The starting design is a helical minibinder of 92 residues that lays its first two helices against a DUF370 domain-containing protein from Ruminococcus albus. All structures and binding effects described here are computed predictions, not laboratory measurements.

Target sequence: MIAKISNDFIINTDEIRFILSCKSNSAKEIASNAKKNNTLINATKGKATKSIIVLKNNEVISSDYNPDTLFNKFSMTVNSNINDK

Starting binder sequence: SNERLRRAFELLSIAQSLVIKVAQGIDKKLAKKLFRAQQSLFEKFDKVGDDAEKIVYEFLKDMLKKLRRPVKKSGNREILRAYEKVYRVVKQ

Predicted complex (target, then binder):
């Protein structure tokens, strides 16, 4: 499924390994390591980071959406009755 | 300490993939409760230290109990595979 994770970024939710609040020390450490390894994608467009999203390919996205907002976006279903047979 | 914390984090992360799939395909309200519990556990890892893995196993057992029937009733093989991955981790 496709979900908006910031104003300018859309991802396939199947690519998500997990998400964390930026309040977590683990999130800060993961983001710092991803920055050092050039695997950090900044999706905030200058706004404060509220969450990180770790992908299955180990890329890390910083988002200005908080975890509850992200979860709501992941839970939204585009009308599944729109099928091309 | 770091190894036990890293393992607790890895275990909880496997469960979050299942919770996201449950939200998308089965029961958004139940999944949201589980997601909030997971986020609360992630935030506690610094404080609980060596107990983090034990607390995560207890959460995983409870989650599997709550999800067993909804997941089987759904008939969704992708969600069932994600459930079984968590089940194998807990049972080992």
């Amino acid at each position: 499924m496709i979900a908006k994770i910031s104003n300018d970024f859309i991802i396939n939710t199947d690519e998500i390994r997990f998400i964390l609040s930026c309040k977590s020390n683990s999130a800060k450490e993961i983001a710092s390591n991803a920055k050092k390894n050039n695997t950090l994608i900044n999706a905030t467009k200058g706004k404060a980071t509220k969450s990180i999203i770790v992908l299955k390919n180990n890329e890390v996205i910083s988002s200005d959406y908080n975890p509850d907002t992200l979860f709501n976006k992941f839970s939204m279903t585009v009308n599944s009755n729109i099928n091309d047979k | 300490s770091n190894e036990r914390l890293r393992r607790a984090f890895e275990l909880l992360s496997i469960a979050q993939s299942l919770v996201i799939k449950v939200a998308q395909g089965i029961d958004k309200k139940l999944a949201k409760k589980l997601f909030r519990a997971q986020q609360s556990l992630f935030e506690k890892f610094d404080k609980v230290g060596d107990d983090a893995e034990k607390i995560v196993y207890e959460f995983l057992k409870d989650m599997l109990k709550k999800l067993r029937r909804p997941v089987k009733k759904s008939g969704n093989r992708e969600i069932l595979r994600a459930y079984e991955k968590v089940y194998r981790v807990v049972k080992q």

Binder Phe9, Ser13, Gln16 and Phe42 cover a target strand carrying Phe18 and Leu20. Binder Val19, Ala23, Ala31, Lys32 and Phe35 surround Phe71 on a target helix. Polar links join binder Gln24, Arg36 and Asp46 to target Thr13, Asp68 and Asn25, respectively. Each variant carries mutations in the binder and is compared with its parent, the best design so far.

What is the verdict on p.Ala31Thr with p.Arg36Ala: a help, a hindrance or neither? A predicted hindrance. Binder Thr31 still meets target Phe71, but Ala36 gives up the salt bridge to target Asp68. Binder Lys32 also loses its hydrogen bond to target Asn72, and binder Phe35 leaves target Ile19. The missing charge pair is a plausible cause, though threonine may contribute.

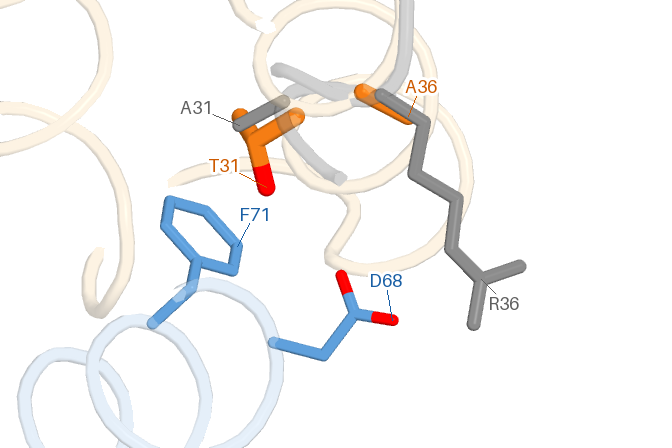
The p.Ala31Thr and p.Arg36Ala sites, with old side chains gray, new ones orange, and target Asp68 and Phe71 blue. Throughout, dashed lines are the polar contacts of just the one model drawn; a bond that most other predictions lack is treated as absent in the text.

Is there any binding benefit from p.Ala23Gly, p.Arg36Ile and p.Asp46Asn? None: they are a large predicted liability, and the binder cannot be placed reliably. In the parent, these positions engage target Phe71, Asp68 and Asn25. Glycine removes a methyl group and tends to loosen helices, while isoleucine cannot form a salt bridge, so several causes are possible.

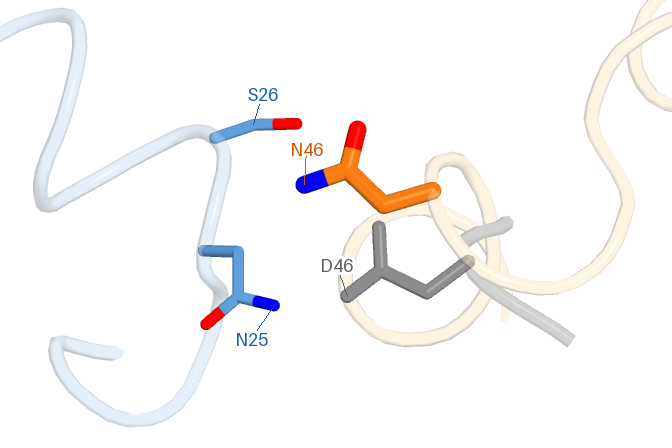
The p.Asp46Asn site beside target Asn25 and Ser26.

Could p.Phe35Met with p.Arg36Tyr give a tighter hold? No, the modelled hold is far looser. Binder Met35 keeps target Phe71 but misses target Ile19 and Pro67, which the ring reaches. Binder Tyr36 hydrogen-bonds to target Asp68, and binder Lys32 takes over the salt bridge. Since a charge pair survives, reduced nonpolar packing may explain much of the loss.

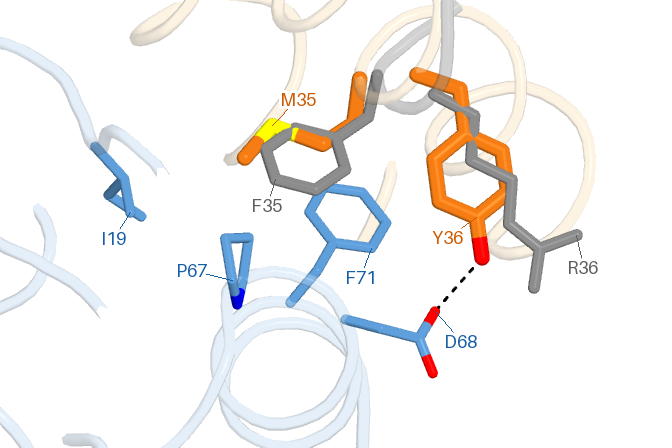
The p.Phe35Met and p.Arg36Tyr sites with target Ile19, Pro67, Asp68 and Phe71.

Is combining p.Gln24Leu, p.Lys28Arg and p.Arg36Tyr harmful or helpful? Very harmful, according to the prediction, which yields no dependable pose. Leucine cannot reproduce the hydrogen bonds from binder Gln24 to target Thr13 and the target Phe74 backbone, and tyrosine lacks the charge that suits target Asp68. The effect of arginine near target Ser75 cannot be separated from these.

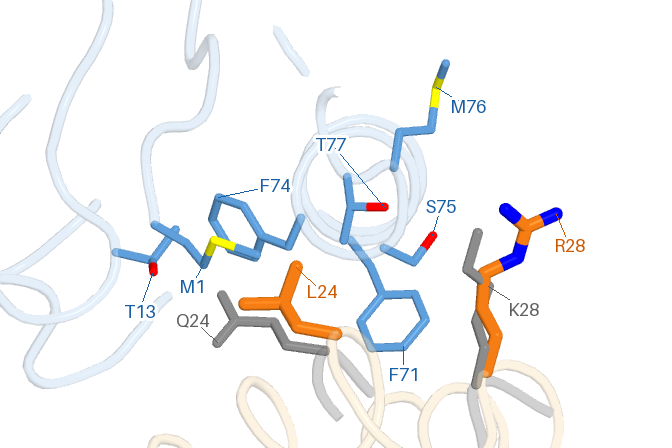
The p.Gln24Leu and p.Lys28Arg sites near target Met1, Thr13, Phe74 and Ser75.

Does the variant with p.Phe9Trp and p.Gln24Trp lose or gain affinity? It loses a great deal of predicted affinity, and its placement is uncertain. The parent's Phe9 nestles among target Phe18, Leu20 and Ser26, while its Gln24 lies against target Met1. Tryptophan may be too bulky for either site.

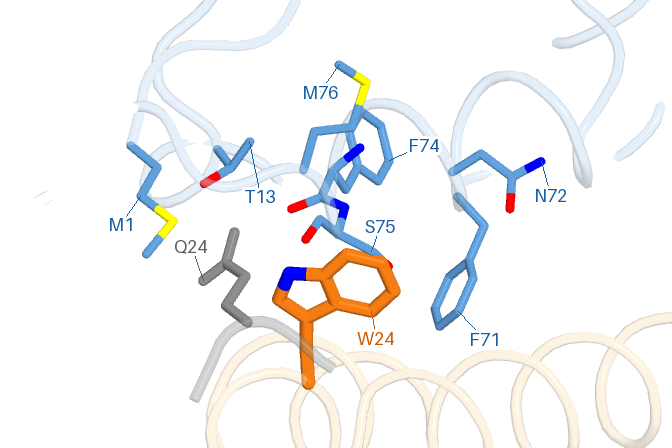
The p.Gln24Trp site, overlaid on the parent's pose, near target Met1, Thr13 and Phe74.

Are p.Ile20Leu and p.Gly49Pro a help, a hindrance or neither? Neither, really, in the prediction. Leucine contacts target Phe74 as its isomer does, and binder loop position 49 makes no lasting target contact. Hydrogen bonds appear to the backbone of target Arg17, Ser21 and Asn25, while binder Phe9 leaves target Leu20. Extra hydrogen bonds need not mean a better design, and the parent stays.

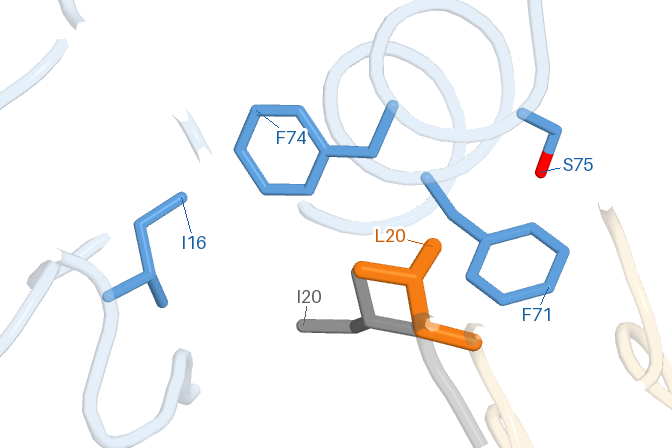
The p.Ile20Leu site with target Ile16, Phe71, Phe74 and Ser75.

Is there any binding benefit from p.Ile26Val with p.Ile55Phe? Yes, a predicted benefit, and this variant becomes the parent. Neither binder position, one in a loop and one in helix 3, steadily touches the target before or after. The contacts do not explain the gain, although better packing within the binder is conceivable.

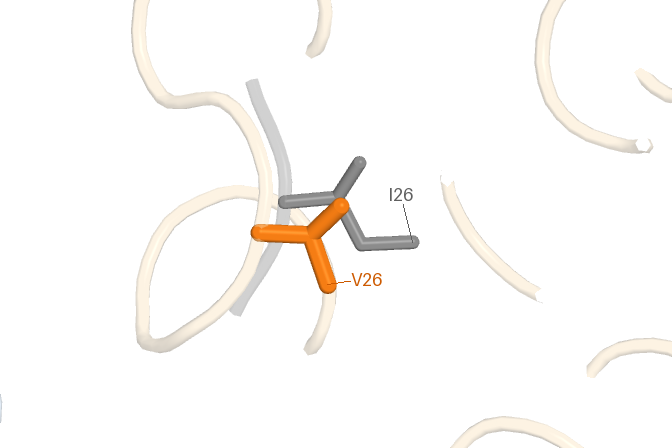
The p.Ile26Val site, with no target residue near enough to draw.

Could p.Phe9Leu with p.Ala31Ile tighten the hold? No, a much looser hold is expected, with no trustworthy pose. Leucine offers less surface than phenylalanine to target Phe18 and Leu20, while branched isoleucine may crowd target Phe71 where alanine fits. Either could be responsible.

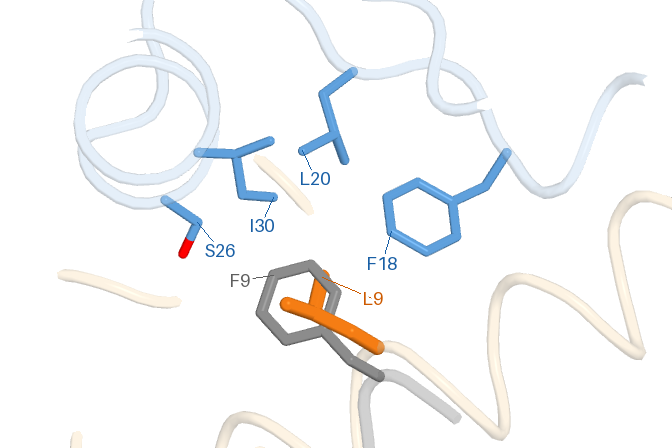
The p.Phe9Leu site with target Phe18, Leu20, Ser26 and Ile30.

Is p.Gly25Val with p.Ala31Gln harmful or helpful? Very harmful, apparently: the calculation settles on no reliable arrangement. Binder Gly25 has no steady target contact, but may allow a loop shape that valine resists. Glutamine is another enlargement of binder Ala31 beside target Phe71, consistent with limited room there.

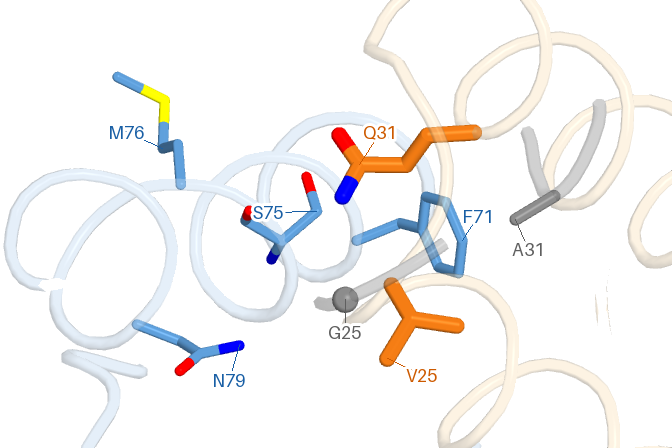
The p.Ala31Gln and p.Gly25Val sites, overlaid on the parent's pose, with target Phe71, Ser75, Met76 and Asn79.

Does affinity fall or rise with p.Ile20Leu and p.Glu78Leu? Predicted affinity falls. Binder Leu20 keeps target Phe74, and replacing Glu78 in helix 4 removes a negative charge near target Asp14, which might seem useful. However, binder Val19 loses target Phe71 and binder Gln24 loses its bond to target Thr13, despite new contacts with target Ile30 and Ser21. The earlier tolerance of p.Ile20Leu casts suspicion on p.Glu78Leu, though the background differs.

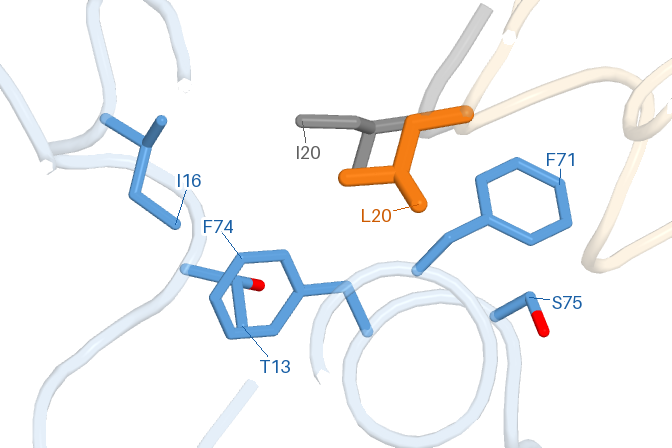
The p.Ile20Leu site near target Thr13, Ile16, Phe71 and Phe74.

What is the verdict on p.Phe9Val, p.Gln16Arg and p.Glu78Met? A severe predicted hindrance, leaving the binding mode unresolved. Valine probably cannot cover target Phe18 and Leu20 as the ring does. Arginine puts a charge where binder Gln16 rests on target Phe18 and bonds to the target Ile19 backbone. Methionine's share is unknown.

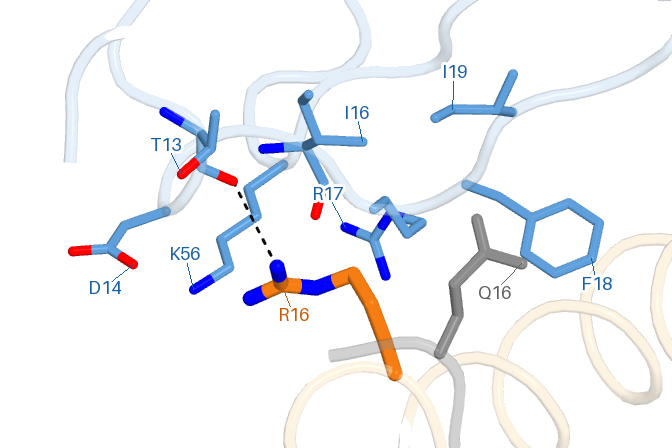
The p.Gln16Arg site near target Ile16, Arg17, Phe18 and Ile19.

Does binding benefit from p.Glu3Lys with p.Gln24Lys? No, the pair is a major computed liability. Binder position 3 stays clear of the target, whereas Lys24 abandons target Met1, Thr13 and Phe74 for Ser75. Binder Lys28 loses that serine, and binder Ala31 loses target Phe71. This local disruption makes position 24 the likelier cause.

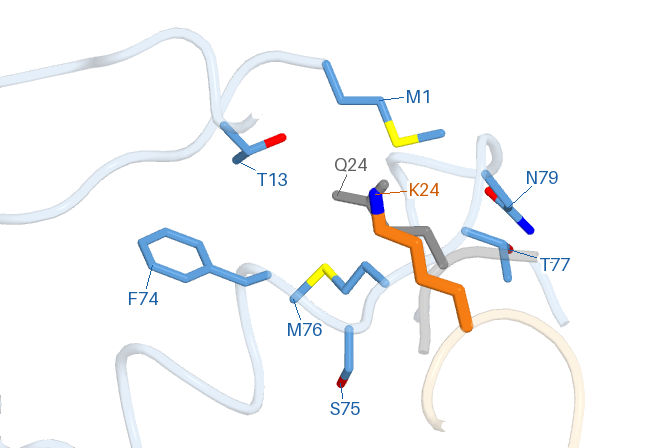
The p.Gln24Lys site near target Met1, Thr13, Phe74 and Ser75.

Could p.Phe35Asp with p.Phe42Leu give a tighter hold? No, the predicted hold is far looser, and no credible pose emerges. Aspartate brings a charge to the nonpolar patch of target Ile19, Pro67 and Phe71, where shedding water would be costly. Leucine also shrinks the side chain covering target Phe18 and Leu20.

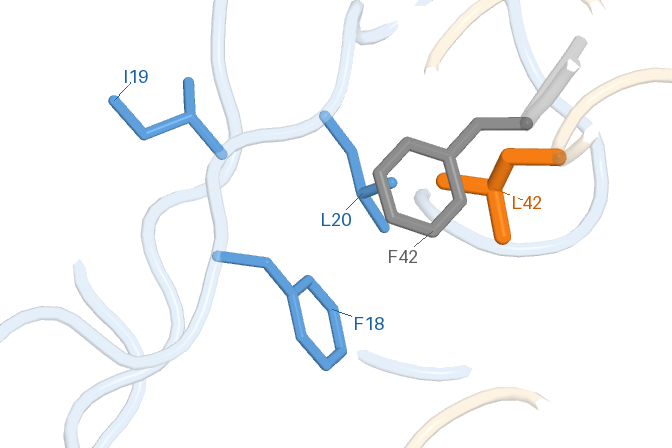
The p.Phe42Leu site with target Phe18, Ile19 and Leu20.

Is p.Gln16Phe with p.Ala23Leu harmful or helpful? Helpful, by prediction, and both mutations pass into the parent. Binder Phe16 trades glutamine's backbone hydrogen bond and target Phe18 contact for packing against target Ile16, Arg17 and Ile19. Binder Leu23 keeps target Phe71 and Ser75 and adds Phe74 and Val78, while binder Lys28 gains target Val78 and Asn79. Broader nonpolar coverage from helix 1 seems to outweigh the losses, which include binder Gln24's hydrogen bonds, but neither mutation can take sole credit.

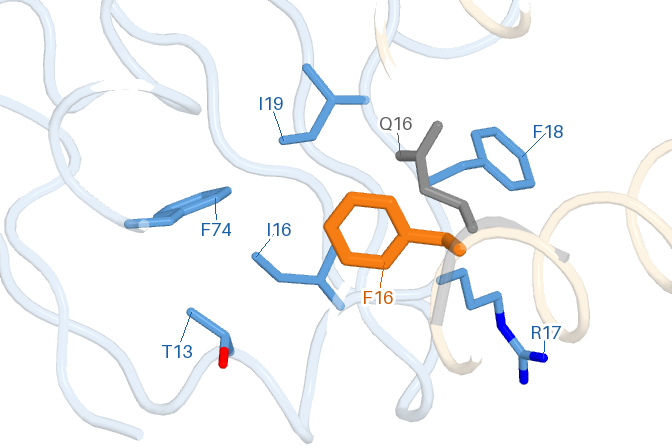
The p.Gln16Phe site near target Ile16, Arg17, Phe18, Ile19 and Phe74.

Does the variant with p.Phe35Ile and p.Phe45Leu lose or gain affinity? Its computed affinity drops sharply, and it cannot be docked with confidence. Isoleucine probably fails to span target Ile19, Pro67 and Phe71 as binder Phe35 does. Binder Phe45 only grazes target Ser26, though it may support the fold.

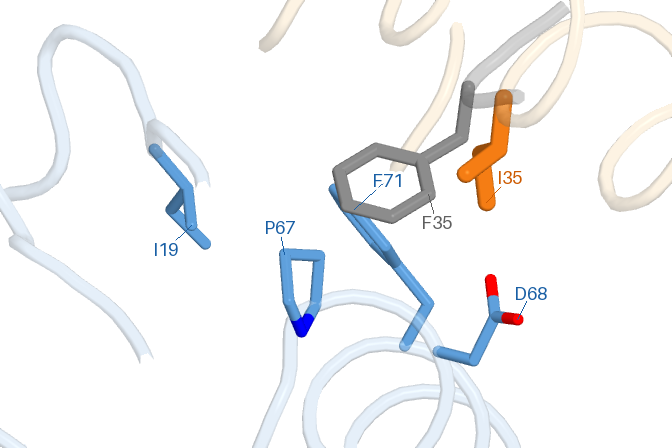
The p.Phe35Ile site with target Ile19, Pro67, Asp68 and Phe71.

Do p.Phe55Tyr and p.Lys73Arg help or hinder binding? Neither, really, as modelled, so the parent is unchanged. Both helix 3 positions remain outside the interface, and the swaps preserve an aromatic ring and a positive charge, which may be why they matter little.

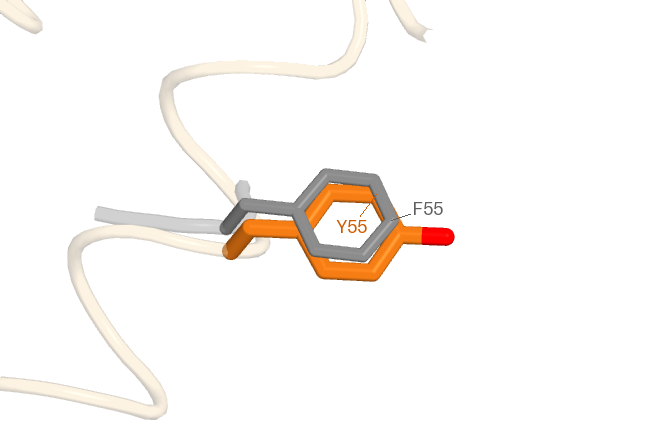
The p.Phe55Tyr site, with no target residue close enough to show.

Is there any binding benefit from p.Leu23Phe with p.Gln24His? None: the predicted penalty is large. Binder Phe23 retains target Phe71, Phe74 and Ser75 but loses Val78, and binder Lys28 releases target Val78 and Asn79. Binder His24 keeps target Met1 and even bonds to the target Phe74 backbone. Adjacent rigid rings may fit poorly, but the contacts hardly explain so large a drop.

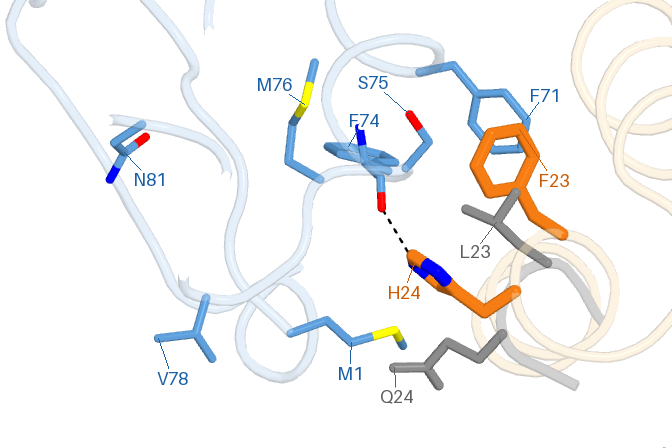
The p.Leu23Phe and p.Gln24His sites near target Met1, Phe71, Phe74, Ser75 and Val78.

Could p.Ser13Ala, p.Val19Ile and p.Lys32Met tighten the hold? Yes, a tighter hold is predicted, and all three are carried forward. Binder Ala13 adds target Phe18 to serine's contact with Arg17, and binder Ile19 presents a larger side chain to target Phe71. Binder Met32 keeps that ring and swaps a hydrogen bond to target Asn72 for packing. Binder Phe16 now reaches target Phe71 and Phe74, although contacts with target Val78 and Asn79 disappear. Together, the mutations plausibly make a better-fitting nonpolar face.

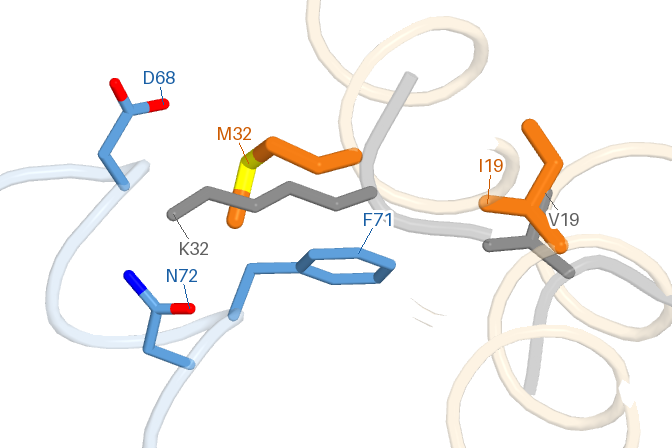
The p.Lys32Met and p.Val19Ile sites with target Asp68, Phe71 and Asn72.

Is combining p.Leu23Glu, p.Lys28Ser and p.Phe42Trp harmful or helpful? Very harmful in the model, and the binder shifts position. Binder Glu23 loses target Phe74 and sets a charge against target Phe71, while Ser28 gives up lysine's glancing contacts. Binder Trp42 keeps target Phe18 and Leu20 and adds a bond to the target Ile19 backbone. The charge is a likely culprit, though tryptophan's bulk may contribute.

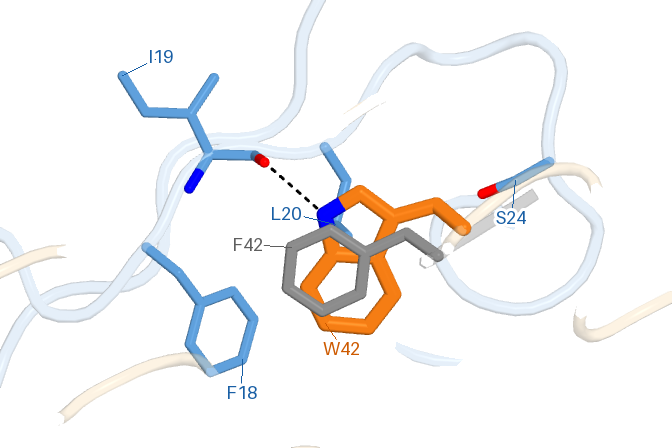
The p.Phe42Trp site with target Phe18, Ile19, Leu20 and Ser24.

The best design carries p.Ser13Ala, p.Gln16Phe, p.Val19Ile, p.Ala23Leu, p.Ile26Val, p.Lys32Met and p.Ile55Phe. It is predicted to bind far better than the start, with a confidently modelled interface.

Final binder sequence: SNERLRRAFELLAIAFSLIIKVLQGVDKKLAMKLFRAQQSLFEKFDKVGDDAEKFVYEFLKDMLKKLRRPVKKSGNREILRAYEKVYRVVKQ

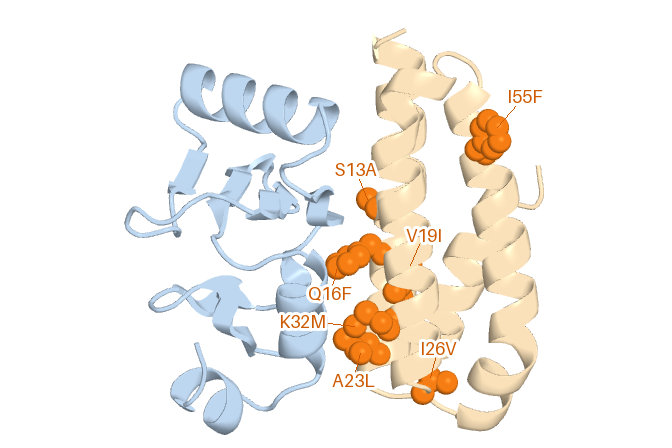
The whole final complex, with the target pale blue, the binder pale orange and side chains that differ from the start as orange spheres.

The predictions favor a nonpolar face around target Phe71 and Phe74, built from aromatic binder Phe16 and Phe35, aliphatic binder Ile19, Ile20 and Leu23, flexible Met32 and small Ala31. Over target Phe18 and its strand neighbours, they favor binder Phe9 and Phe42 with a compact Ala13. Polar binder residues complete the site: Gln24 bonds to target Thr13 and the Phe74 backbone, Arg36 pairs with target Asp68, Gln39 bonds to the target Ile19 backbone, and Asp46 bonds to target Asn25.

They disfavor replacing the binder's phenylalanines at 9, 35 and 42, replacing Gln24 or Arg36, enlarging Ala31, putting charge at 16, 23 or 35, and placing a ring at 23. Because every variant combines mutations, these preferences are inferences from groups of changes.